Interviewer: The starting design is a nanobody with this sequence: QVQLQESGGGLVQPGGSLRLSCAASGSSLRINRMGWYRQDPGKGRELVALISSDGTTNYAGSVKGRFTISRDNAKNTVYLEMSSLKPEDTAVYYCNALARSRSGINLMFWGQGTQVTVSS

Its target is the protein component of ribonuclease P from Bacteroidota: MATFRKHEILRGKRSVSRLFENGKTVSRHPLKLVWVSCDGQGHLSPARVLISVPRKTFRKAHDRNLIKRRIREAYRQLKTSFYEELEKHTLCIDIGLIYTGKEIATYHEISQQIDKLLAMVVRHAEKGT

The predicted pose of the binder on its target:
Amino acid sequence: MATFRKHEILRGKRSVSRLFENGKTVSRHPLKLVWVSCDGQGHLSPARVLISVPRKTFRKAHDRNLIKRRIREAYRQLKTSFYEELEKHTLCIDIGLIYTGKEIATYHEISQQIDKLLAMVVRHAEKGT
Amino acid sequence: QVQLQESGGGLVQPGGSLRLSCAASGSSLRINRMGWYRQDPGKGRELVALISSDGTTNYAGSVKGRFTISRDNAKNTVYLEMSSLKPEDTAVYYCNALARSRSGINLMFWGQGTQVTVSS
Repeated sequence: MATFRKHEILRGKRSVSRLFENGKTVSRHPLKLVWVSCDGQGHLSPARVLISVPRKTFRKAHDRNLIKRRIREAYRQLKTSFYEELEKHTLCIDIGLIYTGKEIATYHEISQQIDKLLAMVVRHAEKGT
Repeated sequence: QVQLQESGGGLVQPGGSLRLSCAASGSSLRINRMGWYRQDPGKGRELVALISSDGTTNYAGSVKGRFTISRDNAKNTVYLEMSSLKPEDTAVYYCNALARSRSGINLMFWGQGTQVTVSS
């Protein structure tokens, strides 16, 4: 059973700002992933994640929370494999999973696209090694 | 690739001292930061101390005032001077380095660990 601990969550104004100011983006509808090489500030996992659902698109909190829960659960199931790939290449990154769809996608659809996005990020970051 | 070799671990009585060393060797990658983490069996790994290439340090609250991290840039070696050791300091201590690739990606390297045991 996959866990999801506090140190795996990207937090703090400086770290979040660095992600969005310096990050590279890959997209697969209904999500995009922003990523940046880690800053080395006491990292305990090879990746830290931020999950965002824009208020502009989903004005009801219930809808935003549903989408966040689906993204979070999909990531929880996929992250072990993702961490293994990152560690294989000595990579350390911060990422943001941002919902870009206009409708509420199913769990299966969200999971499929997150899986593909994570693979794309490993490939892009690996080229920089 | 950067390779990290720890040394200096061992068994020591409470109140005692140890000095850990970690030498970085290998490729032409620039090492921007080195540090020490520790882990007890069944617990998560925790930060102990970090030192940047400019000498800036950061310590976990539990070791501040007792442990000192230092760096010899010429040797690419980091040291952890541990004093006033307590049984709760018992752990495997891992050296960690952050190195920058040619394209500017930070790569994180870990040593294999050295055991520190504080027991009477």

How does the nanobody sit?

Designer: Mostly against loops. With each chain numbered sequentially, not by an antibody scheme, the binder's CDR3 meets target W35, S37, C38, T90, C92 and the terminal G128 and T129. Framework residue Y37 of the binder rests against target G42 and L44. All structures here are modeled, and every effect on binding is an estimate untested by experiment.

Interviewer: What does R33Q/L50P do?

Designer: Binder R33, in CDR1, lies against target G40 and hydrogen-bonds to its backbone, while L50, in CDR2, grazes target G40 and G42. The pair is predicted to stabilize the complex and becomes the incumbent, the design to beat.

The pose shifts. Q33 bonds to the backbone of target H43, and binder P50 and L47 settle against target L44, whose backbone bonds to binder Y37. Binder R45 gains a salt bridge with target E87, while binder S101 and S103 lose their bonds to target G128. Enclosing the hydrophobic L44 probably helps, but neither mutation can be credited alone.

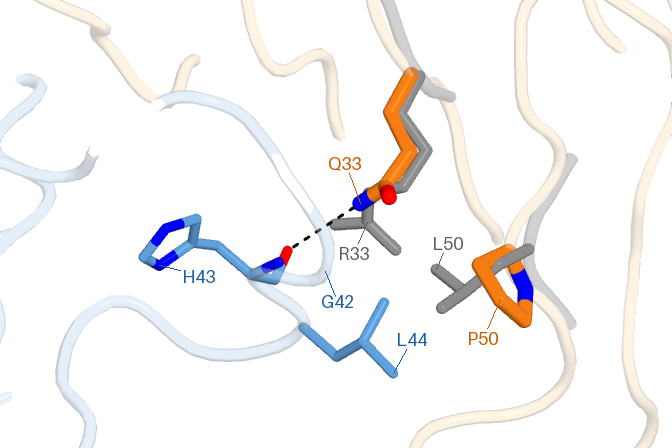
R33Q/L50P near target G42, H43 and L44, with the old binder laid onto the new pose, old side chains gray, new ones orange and target residues blue. Here and below, any dashes link polar atoms that lie close in one sampled model; the discussion ignores those that don't recur across predictions.

Interviewer: And N58E/R102L?

Designer: Neither N58 in CDR2 nor R102 in CDR3 has a lasting contact with the target. Expected affinity is about the same, so the incumbent stays. E58 only brushes target L44 and L102 finds no partner, which fits that result.

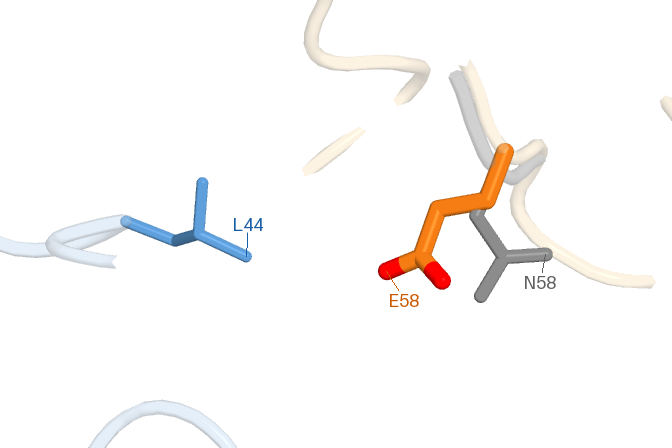
N58E beside target L44.

Interviewer: How about N32L/Q33Y/P50Y/N106W?

Designer: Binder N32 grazes target G40, Q33 bonds to target H43, and P50 rests on target L44. N106 bonds to the backbone of target C38 and lies against C38 and G40. This variant is predicted to destabilize the complex greatly and is dropped. No reliable pose emerges. Three new aromatic rings may crowd the target loop, though their effects cannot be separated.

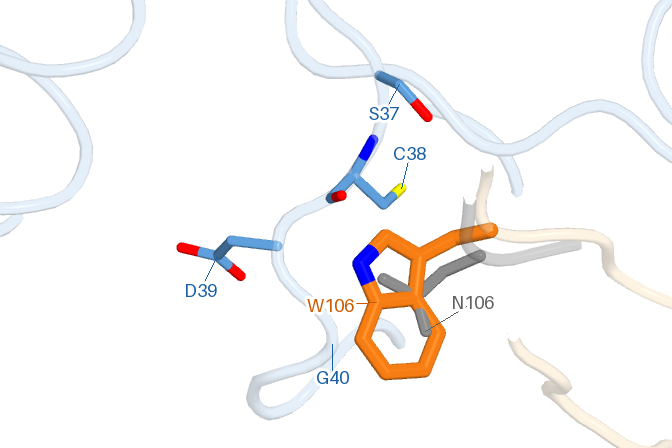
N106W with target S37, C38, D39 and G40.

Interviewer: What happens with N32S/L107V?

Designer: N32 has its light touch on target G40, and L107 leans on target T90. The pair is expected to reduce affinity sharply, and the binder cannot be placed with confidence. Valine is shorter and branches nearer the backbone, so it might disturb CDR3, but N32S could also be responsible.

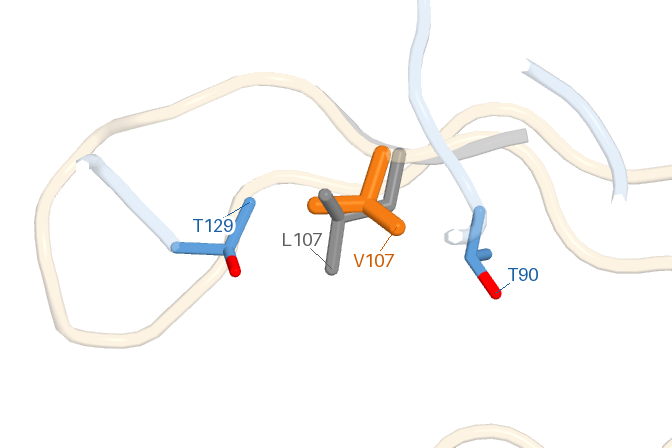
L107V near target T90 and T129.

Interviewer: And R102L by itself?

Designer: R102 has no steady partner on the target. The predicted stability of the complex hardly moves, and the incumbent remains. Leucine makes no lasting contact either, suggesting that the charge here matters little.

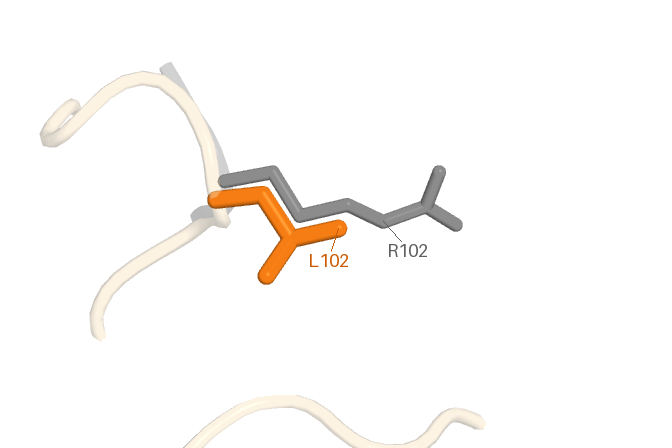
R102L, with no target residue close enough to draw.

Interviewer: What about Q33L/I105Y/N106W/F109M?

Designer: Q33 and N106 bond to the target backbone at H43 and C38, I105 skims target S37 and G128, and F109 rests on target T90. Together the mutations are predicted to destabilize the complex severely. There is no trustworthy pose to inspect, but leucine cannot make glutamine's side-chain hydrogen bond, and tryptophan may not fit where asparagine does.

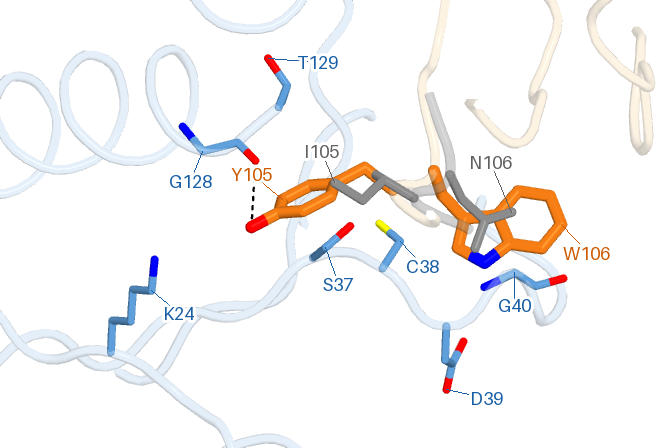
N106W and I105Y among target K24, S37, C38, D39, G40, G128 and T129.

Interviewer: How does Q33L/I105L/N106Y/M108H fare?

Designer: It replaces the same two hydrogen-bonding residues and the lightly engaged I105. It also changes M108, which nestles among target H43, S45, P46 and C92 and shares a backbone hydrogen bond with target T90. The variant is expected to reduce affinity greatly, and its placement is uncertain. Polar, rigid histidine may suit that niche less than flexible methionine, although any of the mutations could contribute.

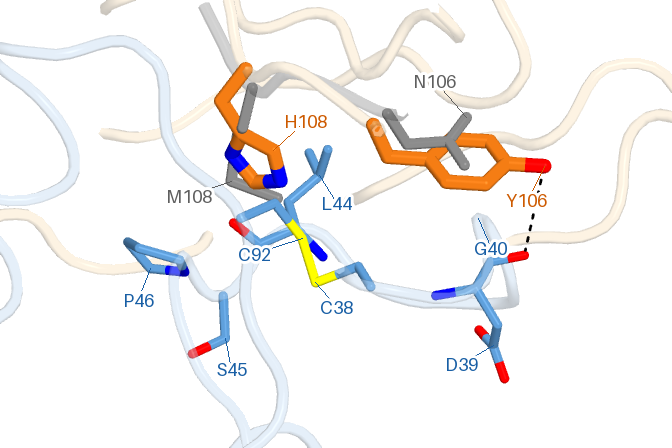
M108H and N106Y with target C38, D39, G40, L44, S45, P46 and C92.

Interviewer: What does L29S/S101G/R102L/I105V do?

Designer: In the incumbent, L29, S101 and R102 have no persistent target contacts, and I105 just reaches target S37 and G128. The combination is expected to enhance affinity, and all four mutations are carried forward. V105 keeps the light contacts and the other three still make none. Binder L107 gains contact with target T129, while binder W110 loses target P46. Glycine may let CDR3 settle differently, but the contacts do not clearly explain the gain.

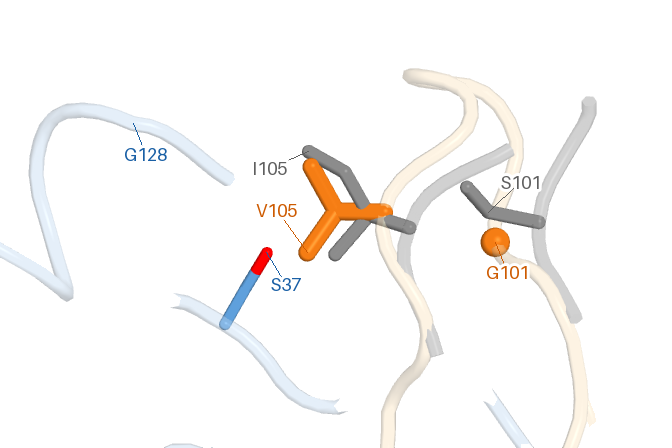
I105V and S101G near target S37 and G128.

Interviewer: And P50Y alone?

Designer: P50 sits against target L44. Tyrosine there is predicted to destabilize the complex greatly, so proline stays. Y50 still touches L44, while binder N32 gains contact with target Q41 and binder L107 loses target T129. Touching L44 is apparently not enough: proline's compact shape or its constraint on the backbone may be what matters.

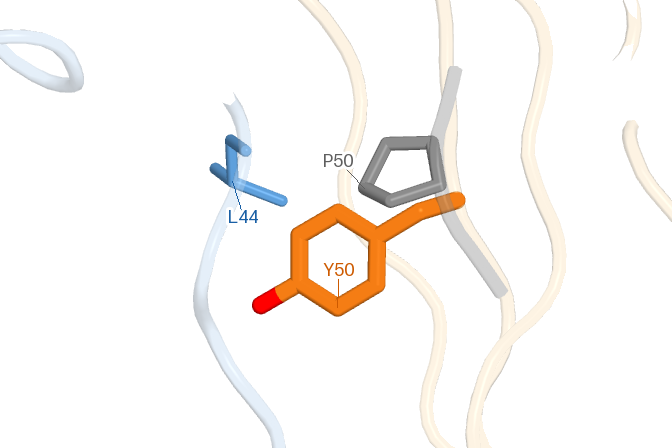
P50Y beside target L44.

Interviewer: What comes of Q33R/P50L/N58D/S103T?

Designer: It restores the starting residues at 33 and 50, where the incumbent contacts target H43 and L44. N58 is unengaged, and S103 brushes target G128 and T129. The variant is expected to reduce affinity steeply, and no dependable pose results. Undoing the earlier pair is a plausible cause, though two other mutations come with it.

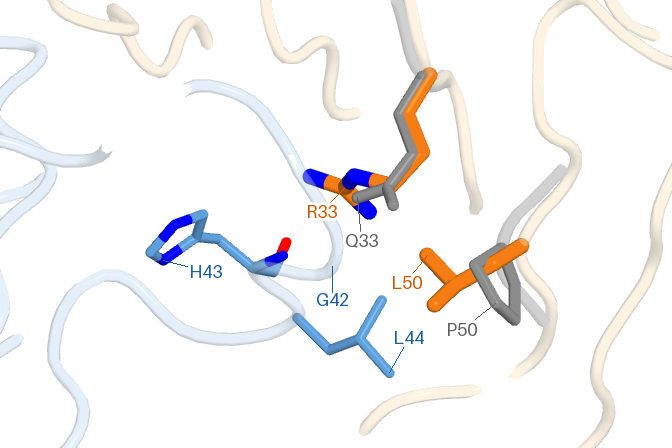
Q33R/P50L near target G42, H43 and L44, with the variant laid onto the earlier design's pose.

Interviewer: What about N58E alone?

Designer: N58 still has no steady contact. This mutation is predicted to stabilize the complex and joins the incumbent. E58 has no steady contact either, so the interface offers no direct explanation. It made little difference alongside R102L in an earlier design, so its effect may depend on the surrounding sequence.

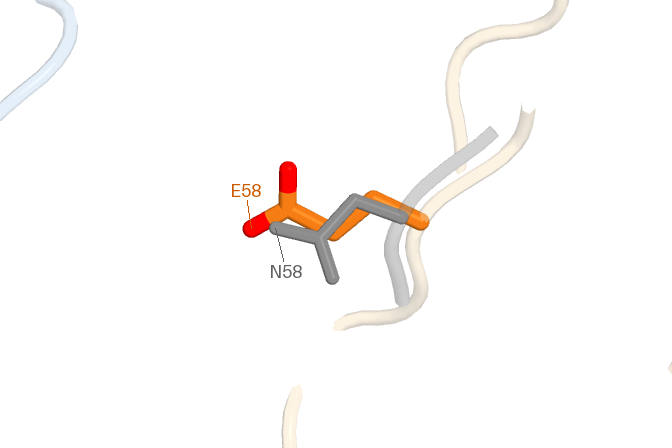
N58E, with no target residue near enough to show.

Interviewer: How does P50W/L98D turn out?

Designer: P50 touches target L44, and L98, in CDR3, lies among target G40, Q41, H43 and C92. The pair is predicted to destabilize the complex substantially and is discarded. The binder takes a different pose, with W50 against target R123 and H124 and D98 in a salt bridge with target K24. Bulk at 50 and charge at a packed position probably disfavor the previous fit.

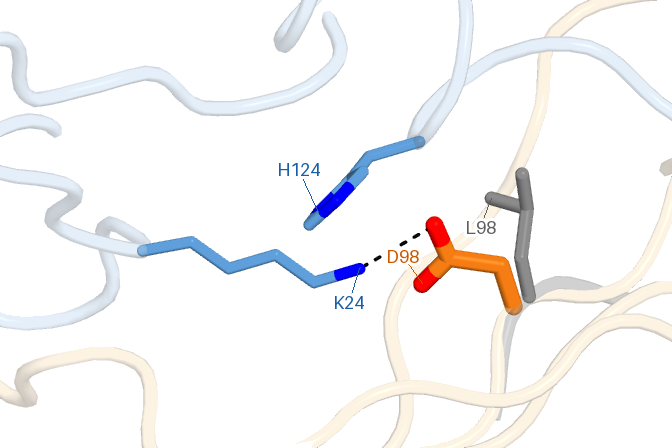
L98D with target K24 and H124, the old binder laid onto the new pose.

Interviewer: And N32H/Q33Y?

Designer: N32 skims target G40, and Q33 bonds to the backbone of target H43. These mutations are expected to reduce affinity by a wide margin, leaving no credible pose. Tyrosine may be too large to reproduce glutamine's bond, but the histidine's share is unknown.

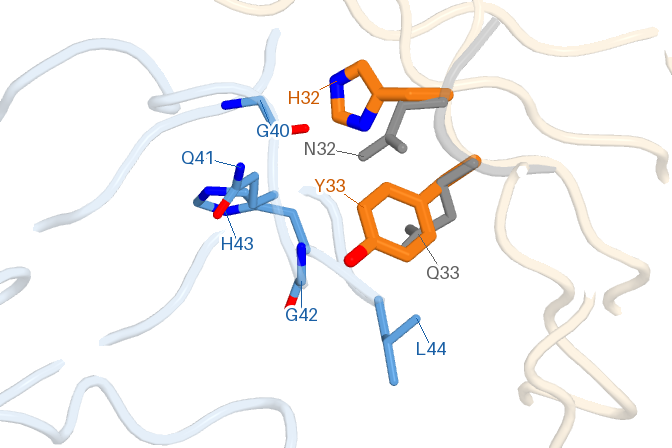
N32H/Q33Y by target G40, Q41, G42, H43 and L44, with the variant laid onto the earlier design's pose.

Interviewer: What happens with N106Q/F109I?

Designer: N106 bonds to target C38 and also touches G40, while F109 rests on target T90. The variant is predicted to destabilize the complex strongly. Q106 lies along target C38, D39 and G40 but lacks the hydrogen bond, and I109 still meets T90. Binder V105 gains contact with target S37, but binder L98 loses target G40 and C92, and binder R45 no longer presses against target E87. Glutamine's extra carbon may misplace the amide, though losing the aromatic ring could matter too.

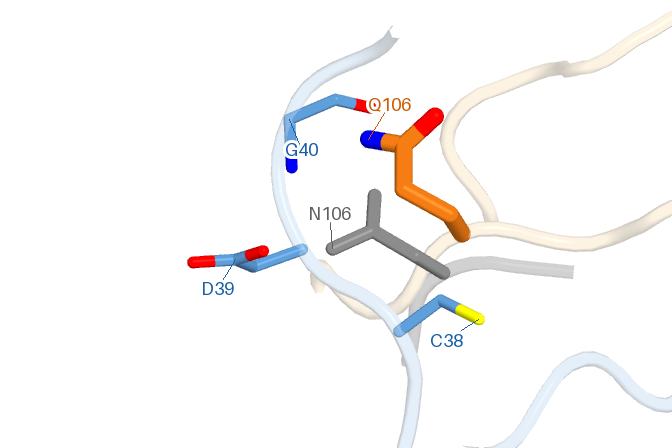
N106Q alongside target C38, D39 and G40.

Interviewer: How about P50N/S103A/N106G/F109L?

Designer: On the target, P50 meets L44, S103 now rests on T129, N106 holds C38 and G40, and F109 meets T90. Replacing them is expected to reduce affinity greatly, and the pose is unresolved. Glycine has no side chain to bond with C38, and polar asparagine may be a poor partner for L44, but neither effect is isolated.

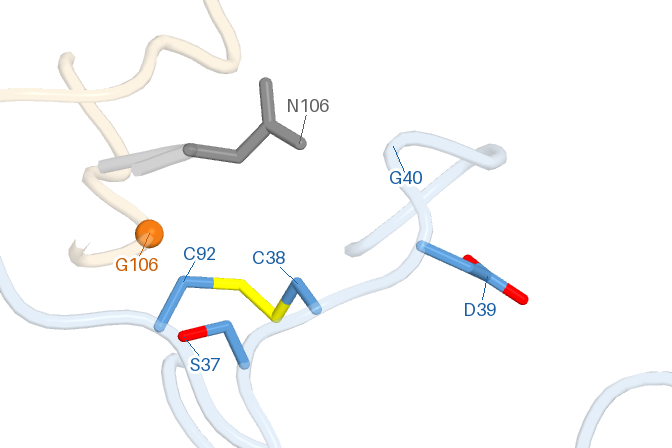
N106G with target S37, C38, D39, G40 and C92.

Interviewer: And S28T/Q33R/P50L/D54G?

Designer: Binder S28 and D54 have no lasting contacts, whereas Q33 and P50 engage target H43 and L44. The set is predicted to destabilize the complex severely, so the incumbent stands. No reliable placement emerges. Both variants restoring R33 and L50 fare this way, which points toward that pair without proving it.

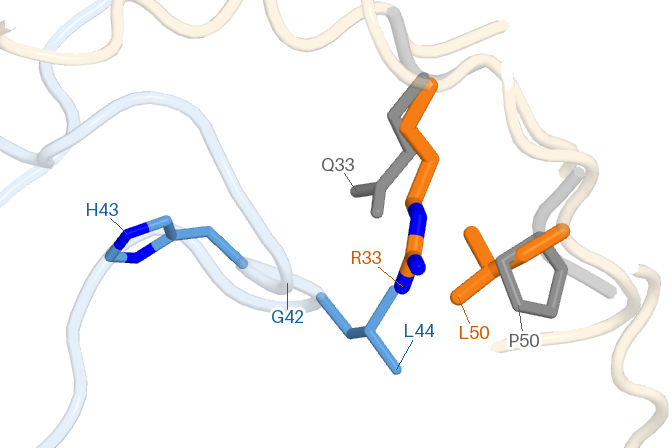
Q33R/P50L with target G42, H43 and L44, the variant laid onto the earlier design's pose.

Interviewer: Which design is best overall?

Designer: The one carrying L29S/R33Q/L50P/N58E/S101G/R102L/I105V. Against the start, these mutations are expected to enhance affinity greatly, and the interface is modeled with confidence. Its sequence is: QVQLQESGGGLVQPGGSLRLSCAASGSSSRINQMGWYRQDPGKGRELVAPISSDGTTEYAGSVKGRFTISRDNAKNTVYLEMSSLKPEDTAVYYCNALARGLSGVNLMFWGQGTQVTVSS

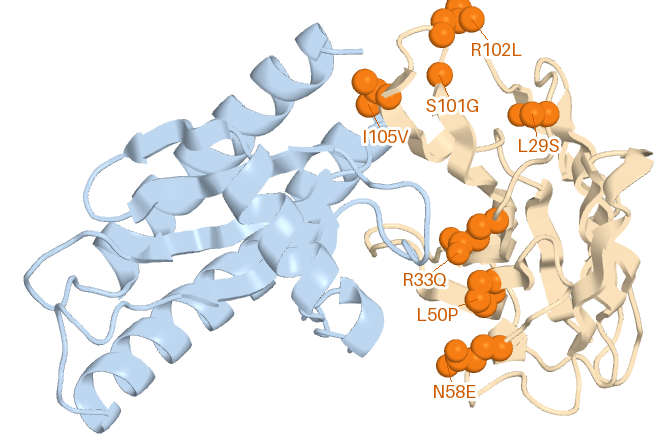
The whole final complex, with the target pale blue, the binder pale orange and side chains that differ from the start as orange spheres.

Interviewer: What does this target want from a binder?

Designer: The predictions favor hydrogen bonds to the backbone of its C38 to P46 loop: binder Q33 to H43, Y37 to L44 and N106 to C38. They also favor hydrophobic cover, with binder Y37, L47 and a compact P50 around target L44, and binder L98 and M108 between that loop and target C92. Binder L107 and F109 supply large nonpolar side chains at target T90, while target E87 takes a positive charge from binder R45 and contact from W110.

The clearest thing to avoid is tyrosine at binder position 50. Combined mutations also argue, less directly, against other replacements of P50, charge at 98, and replacing Q33 or N106, even with a similar amide at 106. Variants altering binder 107 to 109 are likewise disfavored, whereas position 102 is predicted to accept either arginine or leucine.